# Fitting a nanobody loop to a bacterial HIT domain-containing protein

An exposed β-strand poses a double chemical problem: its backbone needs precisely placed hydrogen-bond partners, and the side chains that come with them must fit the surrounding surface. On this target, a bacterial HIT domain-containing protein, such a strand lay beside a helix bearing both nonpolar and charged residues.

Target sequence: MTRGHTLVIPKRHVASYFDLHEPEVNAIHKMLSMTKKNLEEQDKTVTGFNVGVNVGKDAGQSIFHVHVHLIPRRKGDMENPQGGVRGVIPSKRTY

Starting nanobody: EVQLLESGGGEVQPGGSLRLSCAASGFTVGDYDMSWYRQAPGKQREWVSVIKRDGSTDYAESVKGRFTISRDNAKNTLYLQMSSLRAEDTAVYYCVRIDIPTGPDVDLIVMYWGQGTLVTVKP

Backbone model:
Amino acid sequence: MTRGHTLVIPKRHVASYFDLHEPEVNAIHKMLSMTKKNLEEQDKTVTGFNVGVNVGKDAGQSIFHVHVHLIPRRKGDMENPQGGVRGVIPSKRTY
Amino acid sequence: EVQLLESGGGEVQPGGSLRLSCAASGFTVGDYDMSWYRQAPGKQREWVSVIKRDGSTDYAESVKGRFTISRDNAKNTLYLQMSSLRAEDTAVYYCVRIDIPTGPDVDLIVMYWGQGTLVTVKP
Repeated sequence: MTRGHTLVIPKRHVASYFDLHEPEVNAIHKMLSMTKKNLEEQDKTVTGFNVGVNVGKDAGQSIFHVHVHLIPRRKGDMENPQGGVRGVIPSKRTY
Repeated sequence: EVQLLESGGGEVQPGGSLRLSCAASGFTVGDYDMSWYRQAPGKQREWVSVIKRDGSTDYAESVKGRFTISRDNAKNTLYLQMSSLRAEDTAVYYCVRIDIPTGPDVDLIVMYWGQGTLVTVKP
């Protein structure tokens, strides 16, 4: 886990991000936005973010309850950051 | 600035003891539910223990009687005292602050994670 890694989780038990209700999606987005701003203001080394969810066992979901990840990124924290979330399948990172 | 910094991990023999610390900054540990999680190699993260704002504590069955969660509000630090350590306790241990935002339309749990500290129980 990187410093400042944040999980935003709906209280309602729901396994798939795609089964979230619209008010839940809006609340999650607002919380991610507030957290991003706070991290940037409080830690000037934070220069980027990944936002992601694992949906389904084959995408690596291990707890069948929505977990939305906010992952702060800093210069040099990964050797080859290009591709970003495409790197979940390493052979598909780039074209 | 909200920061959680774990320390106190290391190598220990079976039956041994370690105390993990989580130094917090940017908030007061006594104002929040604070928790320890762990993740063994190749396994999913699992909850270990919680100390709630009111001081009440709870533990995963696998660690009851062996681990004690506590806090020191003067030092703004969360602790996990681990004793009778076993090979299955080998994991990265994470300090977590748990927020439950208040609001009529918001049913969220927000978890702020530290970087983790490695505990290895050697054979």

All structures and binding changes described here were computed by a model, not measured.

The nanobody's CDR3 loop ran along the strand, with binder D107, I109, M111 and framework W113 forming backbone hydrogen bonds to target K11, I9, L7 and H5, respectively. Below, residues numbered 100 or higher are the binder's, and the rest are the target's unless stated otherwise. Each mutant was made from, and compared with, the best design so far.

## I109→Y + V110→I

Binder I109 paired with the backbone of target I9 and lay against K11, while V110 touched V8 and M31. Enlarging both greatly reduced predicted binding, and the starting design was kept. No reliable bound structure emerged. The added bulk may have disturbed the strand pairing, but neither substitution could be blamed individually.

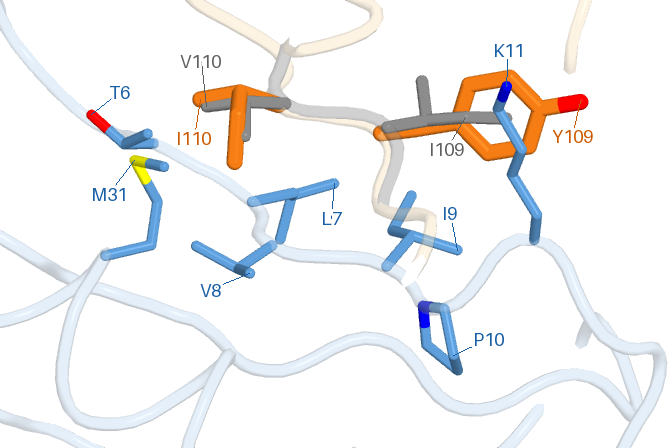
I109→Y + V110→I near target V8, I9, K11 and M31, with old side chains gray, new ones orange and target residues blue. Only one of the repeated predictions is pictured each time, with dashes for its possible hydrogen bonds; the text follows the consensus of the predictions, so the two can differ.

## M111→E + Y112→L

M111 touched target L7 and I9, and Y112 rested on T6. With glutamate and leucine in their places, predicted binding improved, and both substitutions were carried forward.

E111 kept the backbone bond to L7 and the packing against I9, L112 met G4, and binder Q3 gained contact with target R3. An acidic side chain may have suited a segment flanked by basic residues, although this mutant could not separate the two contributions.

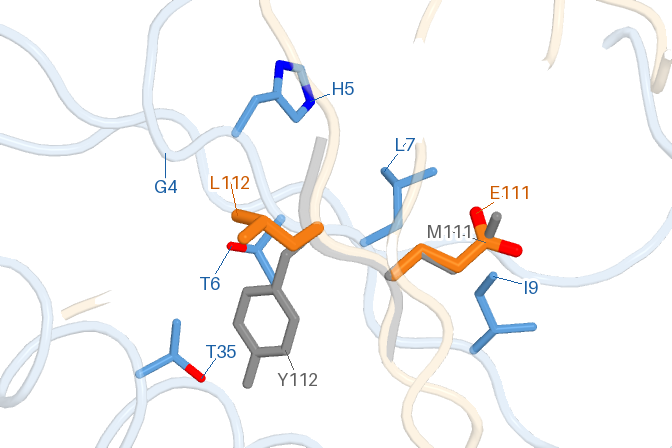
M111→E + Y112→L beside target G4, T6, L7 and I9.

## E111→I

E111, bonded to the backbone of target L7 and touching I9, was changed to isoleucine. This mutant was expected to be a weaker binder, so glutamate stayed. I111 preserved both interactions and even added packing against L7. The contacts therefore did not explain the loss, which may have reflected the missing charge.

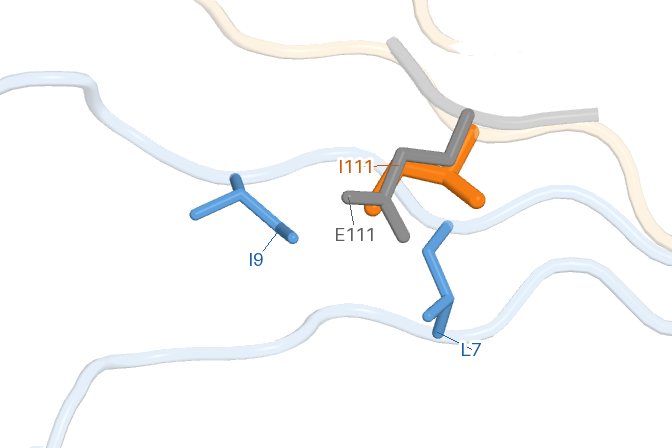
E111→I beside target L7 and I9.

## D105→F

D105 had no consistent partner on the target. Replacing it with phenylalanine sharply reduced predicted binding, and the nanobody could not be placed with confidence. Since no steady contact had been removed, the cause was possibly indirect, such as an altered loop shape or a ring with nowhere to settle in this version of CDR3.

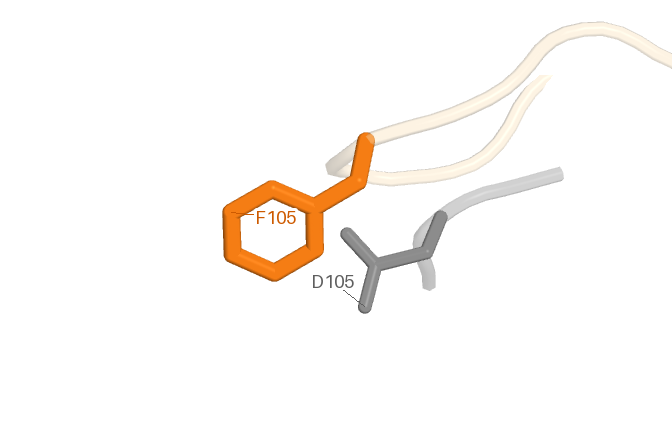
D105→F laid onto the earlier design's pose, with no target residue close enough to draw.

## I100→L + D105→W

This mutant put leucine at I100, which only grazed target K11, and tryptophan at the unengaged D105. It was expected to be a much weaker binder, and its position on the target was uncertain. The result resembled that of D105→F, though the changed branching at position 100 could also have mattered.

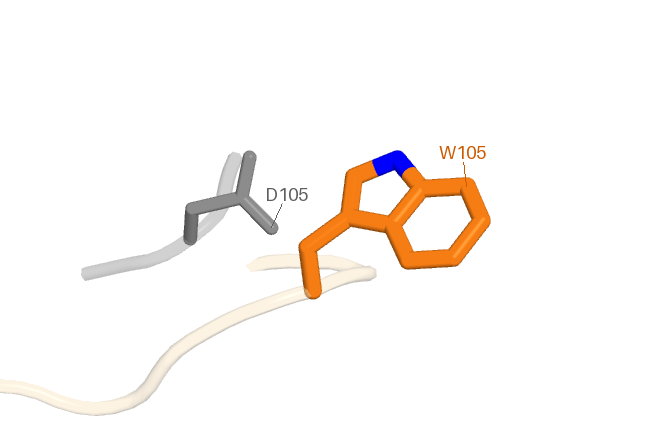
D105→W overlaid on the earlier pose, with no target residue near enough to show.

## V110→Y

V110 sat against M31 on the target helix. Tyrosine here reduced predicted binding severely and left no dependable model of the complex. Side chains along a strand point to alternating sides, and this one faced the helix, where a large ring probably lacked room.

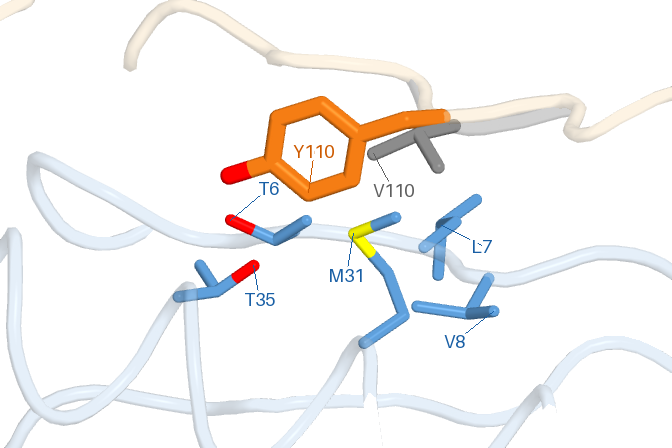
V110→Y laid onto the earlier pose, near target T6, V8, M31 and T35.

## L108→I + E111→Q

L108 nestled among target V8, A27, I28 and M31, while E111 paired with L7 and touched I9. Both substitutions roughly preserved size. Predicted binding was reduced, and neither was kept.

I108 gained I9 but lost M31, as did binder P101, which no longer touched M31. Q111 retained glutamate's contacts without its charge. Poorer helix packing, the lost charge or both could have been responsible.

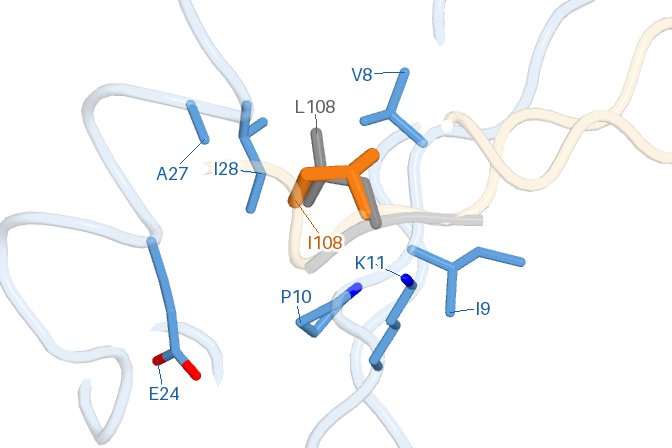
L108→I among target V8, I9, A27 and I28.

## I100→V + E111→P

Valine replaced I100, at the fringe of target K11, and proline replaced E111, the backbone partner of L7. A far weaker binder was predicted, with no trustworthy bound arrangement. Proline lacks an amide hydrogen and restricts the backbone, so it plausibly broke the strand pairing, although its effect was not isolated.

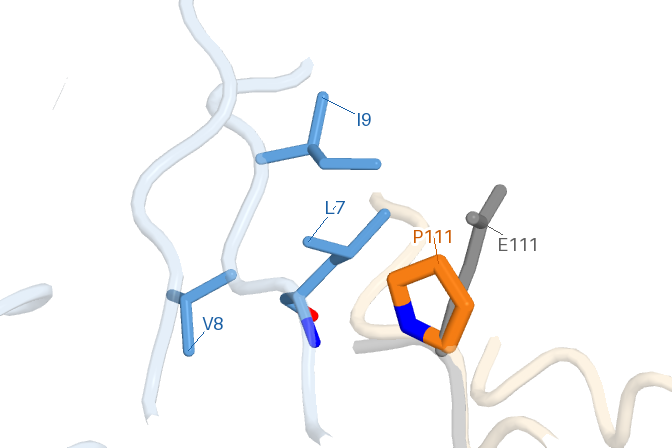
E111→P overlaid on the earlier pose beside target L7, V8 and I9.

## I109→V

In the best design so far, I109 held target I9 through its backbone but no longer packed against K11. Trimming it to valine improved predicted binding, and V109 was carried forward.

Valine kept the backbone bond and touched K11. Elsewhere, binder D105 formed a salt bridge with target K30, and L108 reached P10. Valine shares isoleucine's strand-favoring β-branch with one carbon fewer, which perhaps let the loop settle closer.

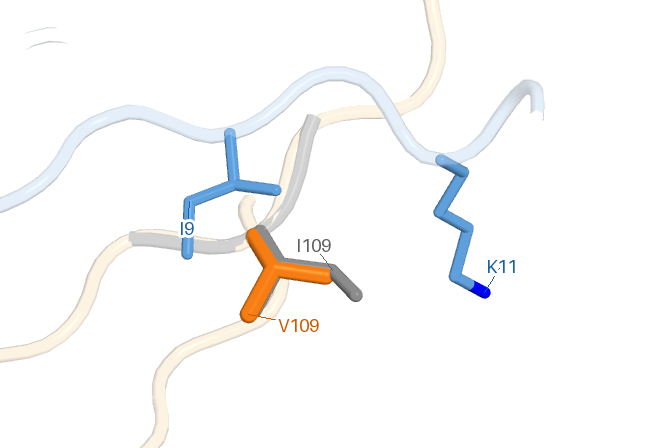
I109→V beside target I9 and K11.

## D105→Q + V109→W

D105, now salt-bridged to target K30, became glutamine, and V109, which met I9 and K11, became tryptophan. Predicted binding was greatly reduced.

Q105 found no lasting partner. W109 kept the backbone bond but leaned on I9 instead of K11, and L108 lost P10. The pair thus erased the contacts gained with valine, a likely reason for the decline.

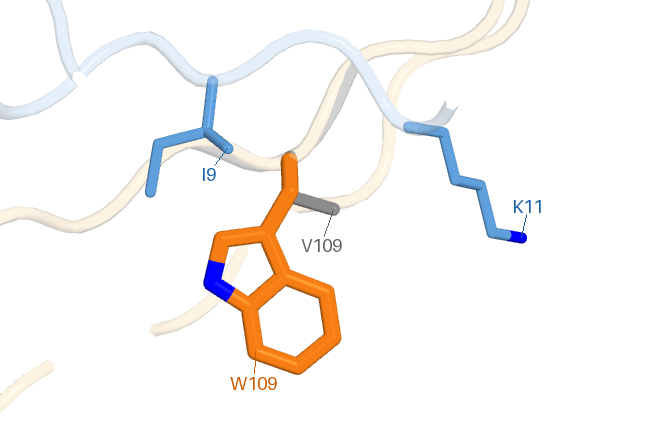
V109→W beside target I9 and K11.

## L108→K + E111→W

Lysine replaced L108, then touching target P10, A27, I28 and M31, and tryptophan replaced E111 beside L7 and I9. The mutant was expected to bind much more weakly, and its contacts could not be assigned reliably. Burying a charge among nonpolar residues is costly, but the bulky ring at 111 may have hurt as well.

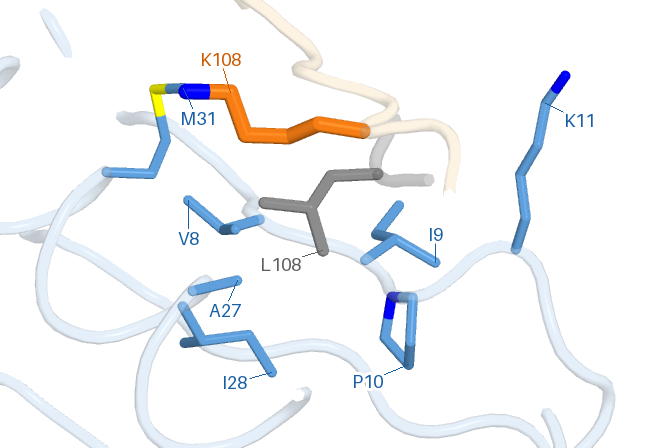
L108→K laid onto the earlier pose among target P10, A27, I28 and M31.

## I100→H

By this stage I100 packed against target K11. Histidine in its place strongly reduced predicted binding. H100 only brushed K11, the salt bridge from D105 to K30 disappeared, and L108 lost P10 and I28. These wider losses suggested that isoleucine helped support the loop's shape.

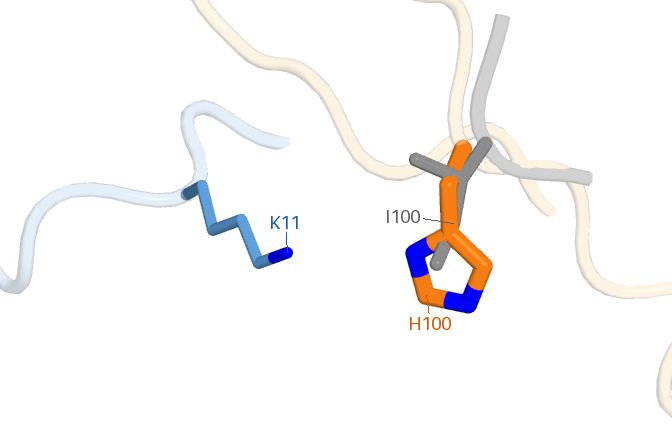
I100→H next to target K11.

## E111→F

Phenylalanine was tried alone at E111, which bonded to target L7 and lay against I9. The result was a much weaker predicted binder with no well-defined placement. As with isoleucine, a hydrophobic side chain seemed a poor substitute for the acid, despite the nonpolar neighbors.

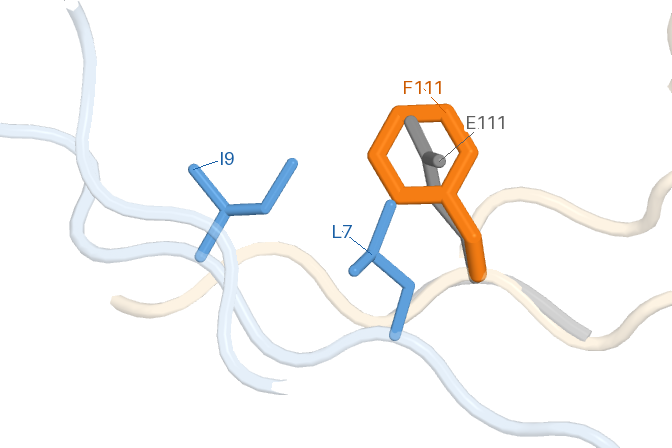
E111→F near target L7 and I9.

## D105→F + V106→A

D105 formed the salt bridge to target K30, and V106 touched P23, E24 and A27. Changing them to phenylalanine and alanine improved predicted binding, and this became the best design so far.

F105 spread across A27, K30, M31 and M34 on the helix, and A106 made a backbone hydrogen bond to K11. These gains apparently outweighed losing the salt bridge and the packing of P101 on M31, D107 on K11 and L108 on P10.

D105→F alone had fared very badly earlier. The smaller neighbor may have let the ring reach the helix, but V109 had also arrived in between, so alanine could not take sole credit.

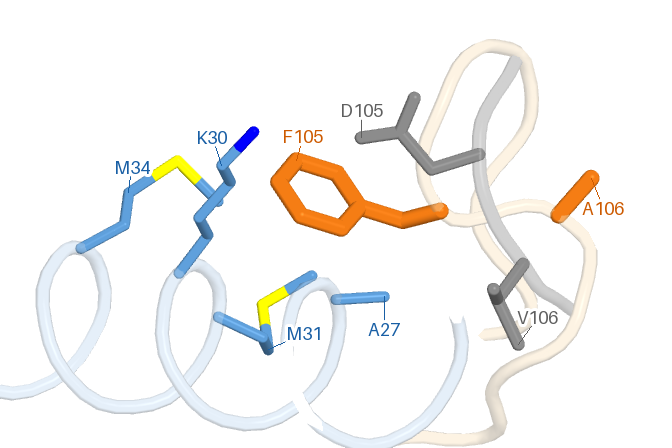
D105→F + V106→A near target A27, K30, M31 and M34, with the old binder laid onto the new pose.

## F105→T + V109→I

Threonine replaced F105 on the target helix, and isoleucine replaced V109 beside I9 and K11. Predicted binding was reduced, so F105 and V109 remained.

T105 still touched A27, K30 and M31 but missed M34. I109 made the same contacts as valine, and P101 regained M31. Less coverage of the helix was a plausible cost, though isoleucine at 109 had already ranked below valine on its own.

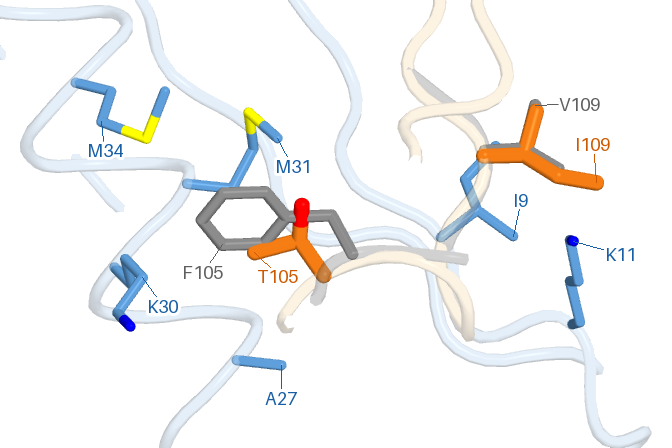
F105→T + V109→I with target I9, K11, A27, K30, M31 and M34.

## E111→Y

E111, still paired with target L7 and resting on I9, was exchanged for tyrosine. Predicted binding was reduced by a large margin. Y111 kept both interactions, so the contacts offered no explanation, but the outcome matched that of phenylalanine here.

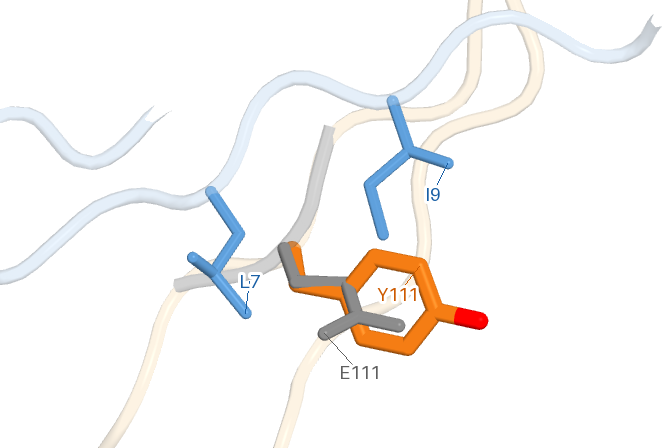
E111→Y beside target L7 and I9.

## L108→W + E111→N

L108, seated among target V8, A27, I28 and M31, became tryptophan, while E111, alongside L7 and I9, became asparagine. This mutant was expected to be a far weaker binder and gave no convincing complex. Tryptophan may have overfilled the space between strand and helix, while asparagine shortened and neutralized position 111.

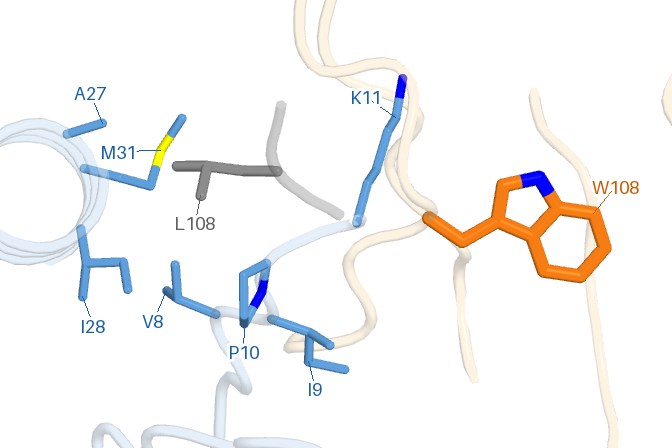
L108→W overlaid on the earlier pose among target V8, A27, I28 and M31.

## E111→I, alongside F105 and A106

Isoleucine again replaced E111, whose partners remained target L7 and I9. Predicted binding was reduced once more, and glutamate was retained. I111 held the existing contacts and added packing on L7, as before. The preference for glutamate thus survived the changes elsewhere in the loop, perhaps because of its charge, although no salt bridge from it was seen.

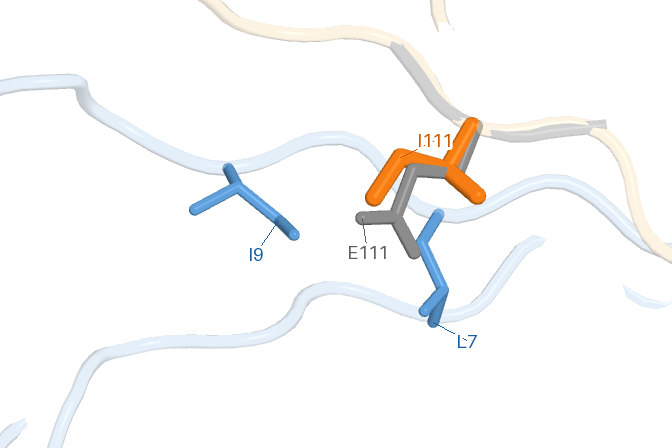
E111→I with target L7 and I9.

## The best design and what this target favors

The best design overall carried D105→F + V106→A + I109→V + M111→E + Y112→L. It had a confidently modelled interface and was expected to be a much stronger binder than the start.

Final sequence: EVQLLESGGGEVQPGGSLRLSCAASGFTVGDYDMSWYRQAPGKQREWVSVIKRDGSTDYAESVKGRFTISRDNAKNTLYLQMSSLRAEDTAVYYCVRIDIPTGPFADLVVELWGQGTLVTVKP

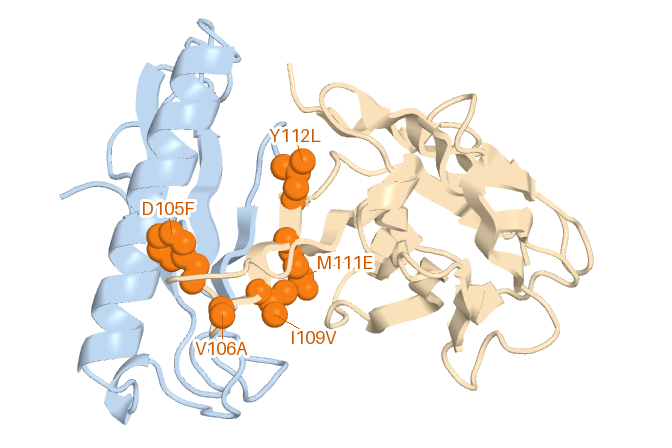
The whole final complex, with the target pale blue, the binder pale orange and side chains that differ from the start as orange spheres.

The predictions favored a binder that paired its backbone with the target through positions 107, 109, 111 and 113, while covering the helix with nonpolar side chains. Leucine suited 108, between target V8 and the helix, and compact valines suited 109 and 110. Phenylalanine at 105 extended that coverage to M34, but was favored only in the company of A106 and V109.

Glutamate was preferred at 111, introduced together with leucine at 112, and isoleucine was best left at 100. At the margins, binder framework residues E1, V2, Q3, Q44, Y94 and Q115 added contacts whose importance was not tested.

The predictions argued against aromatic side chains at 110 and 111, isoleucine at 111 and histidine at 100. Less directly, the double mutants warned against charge or extra bulk at 108, large rings at 109 and proline within the paired strand.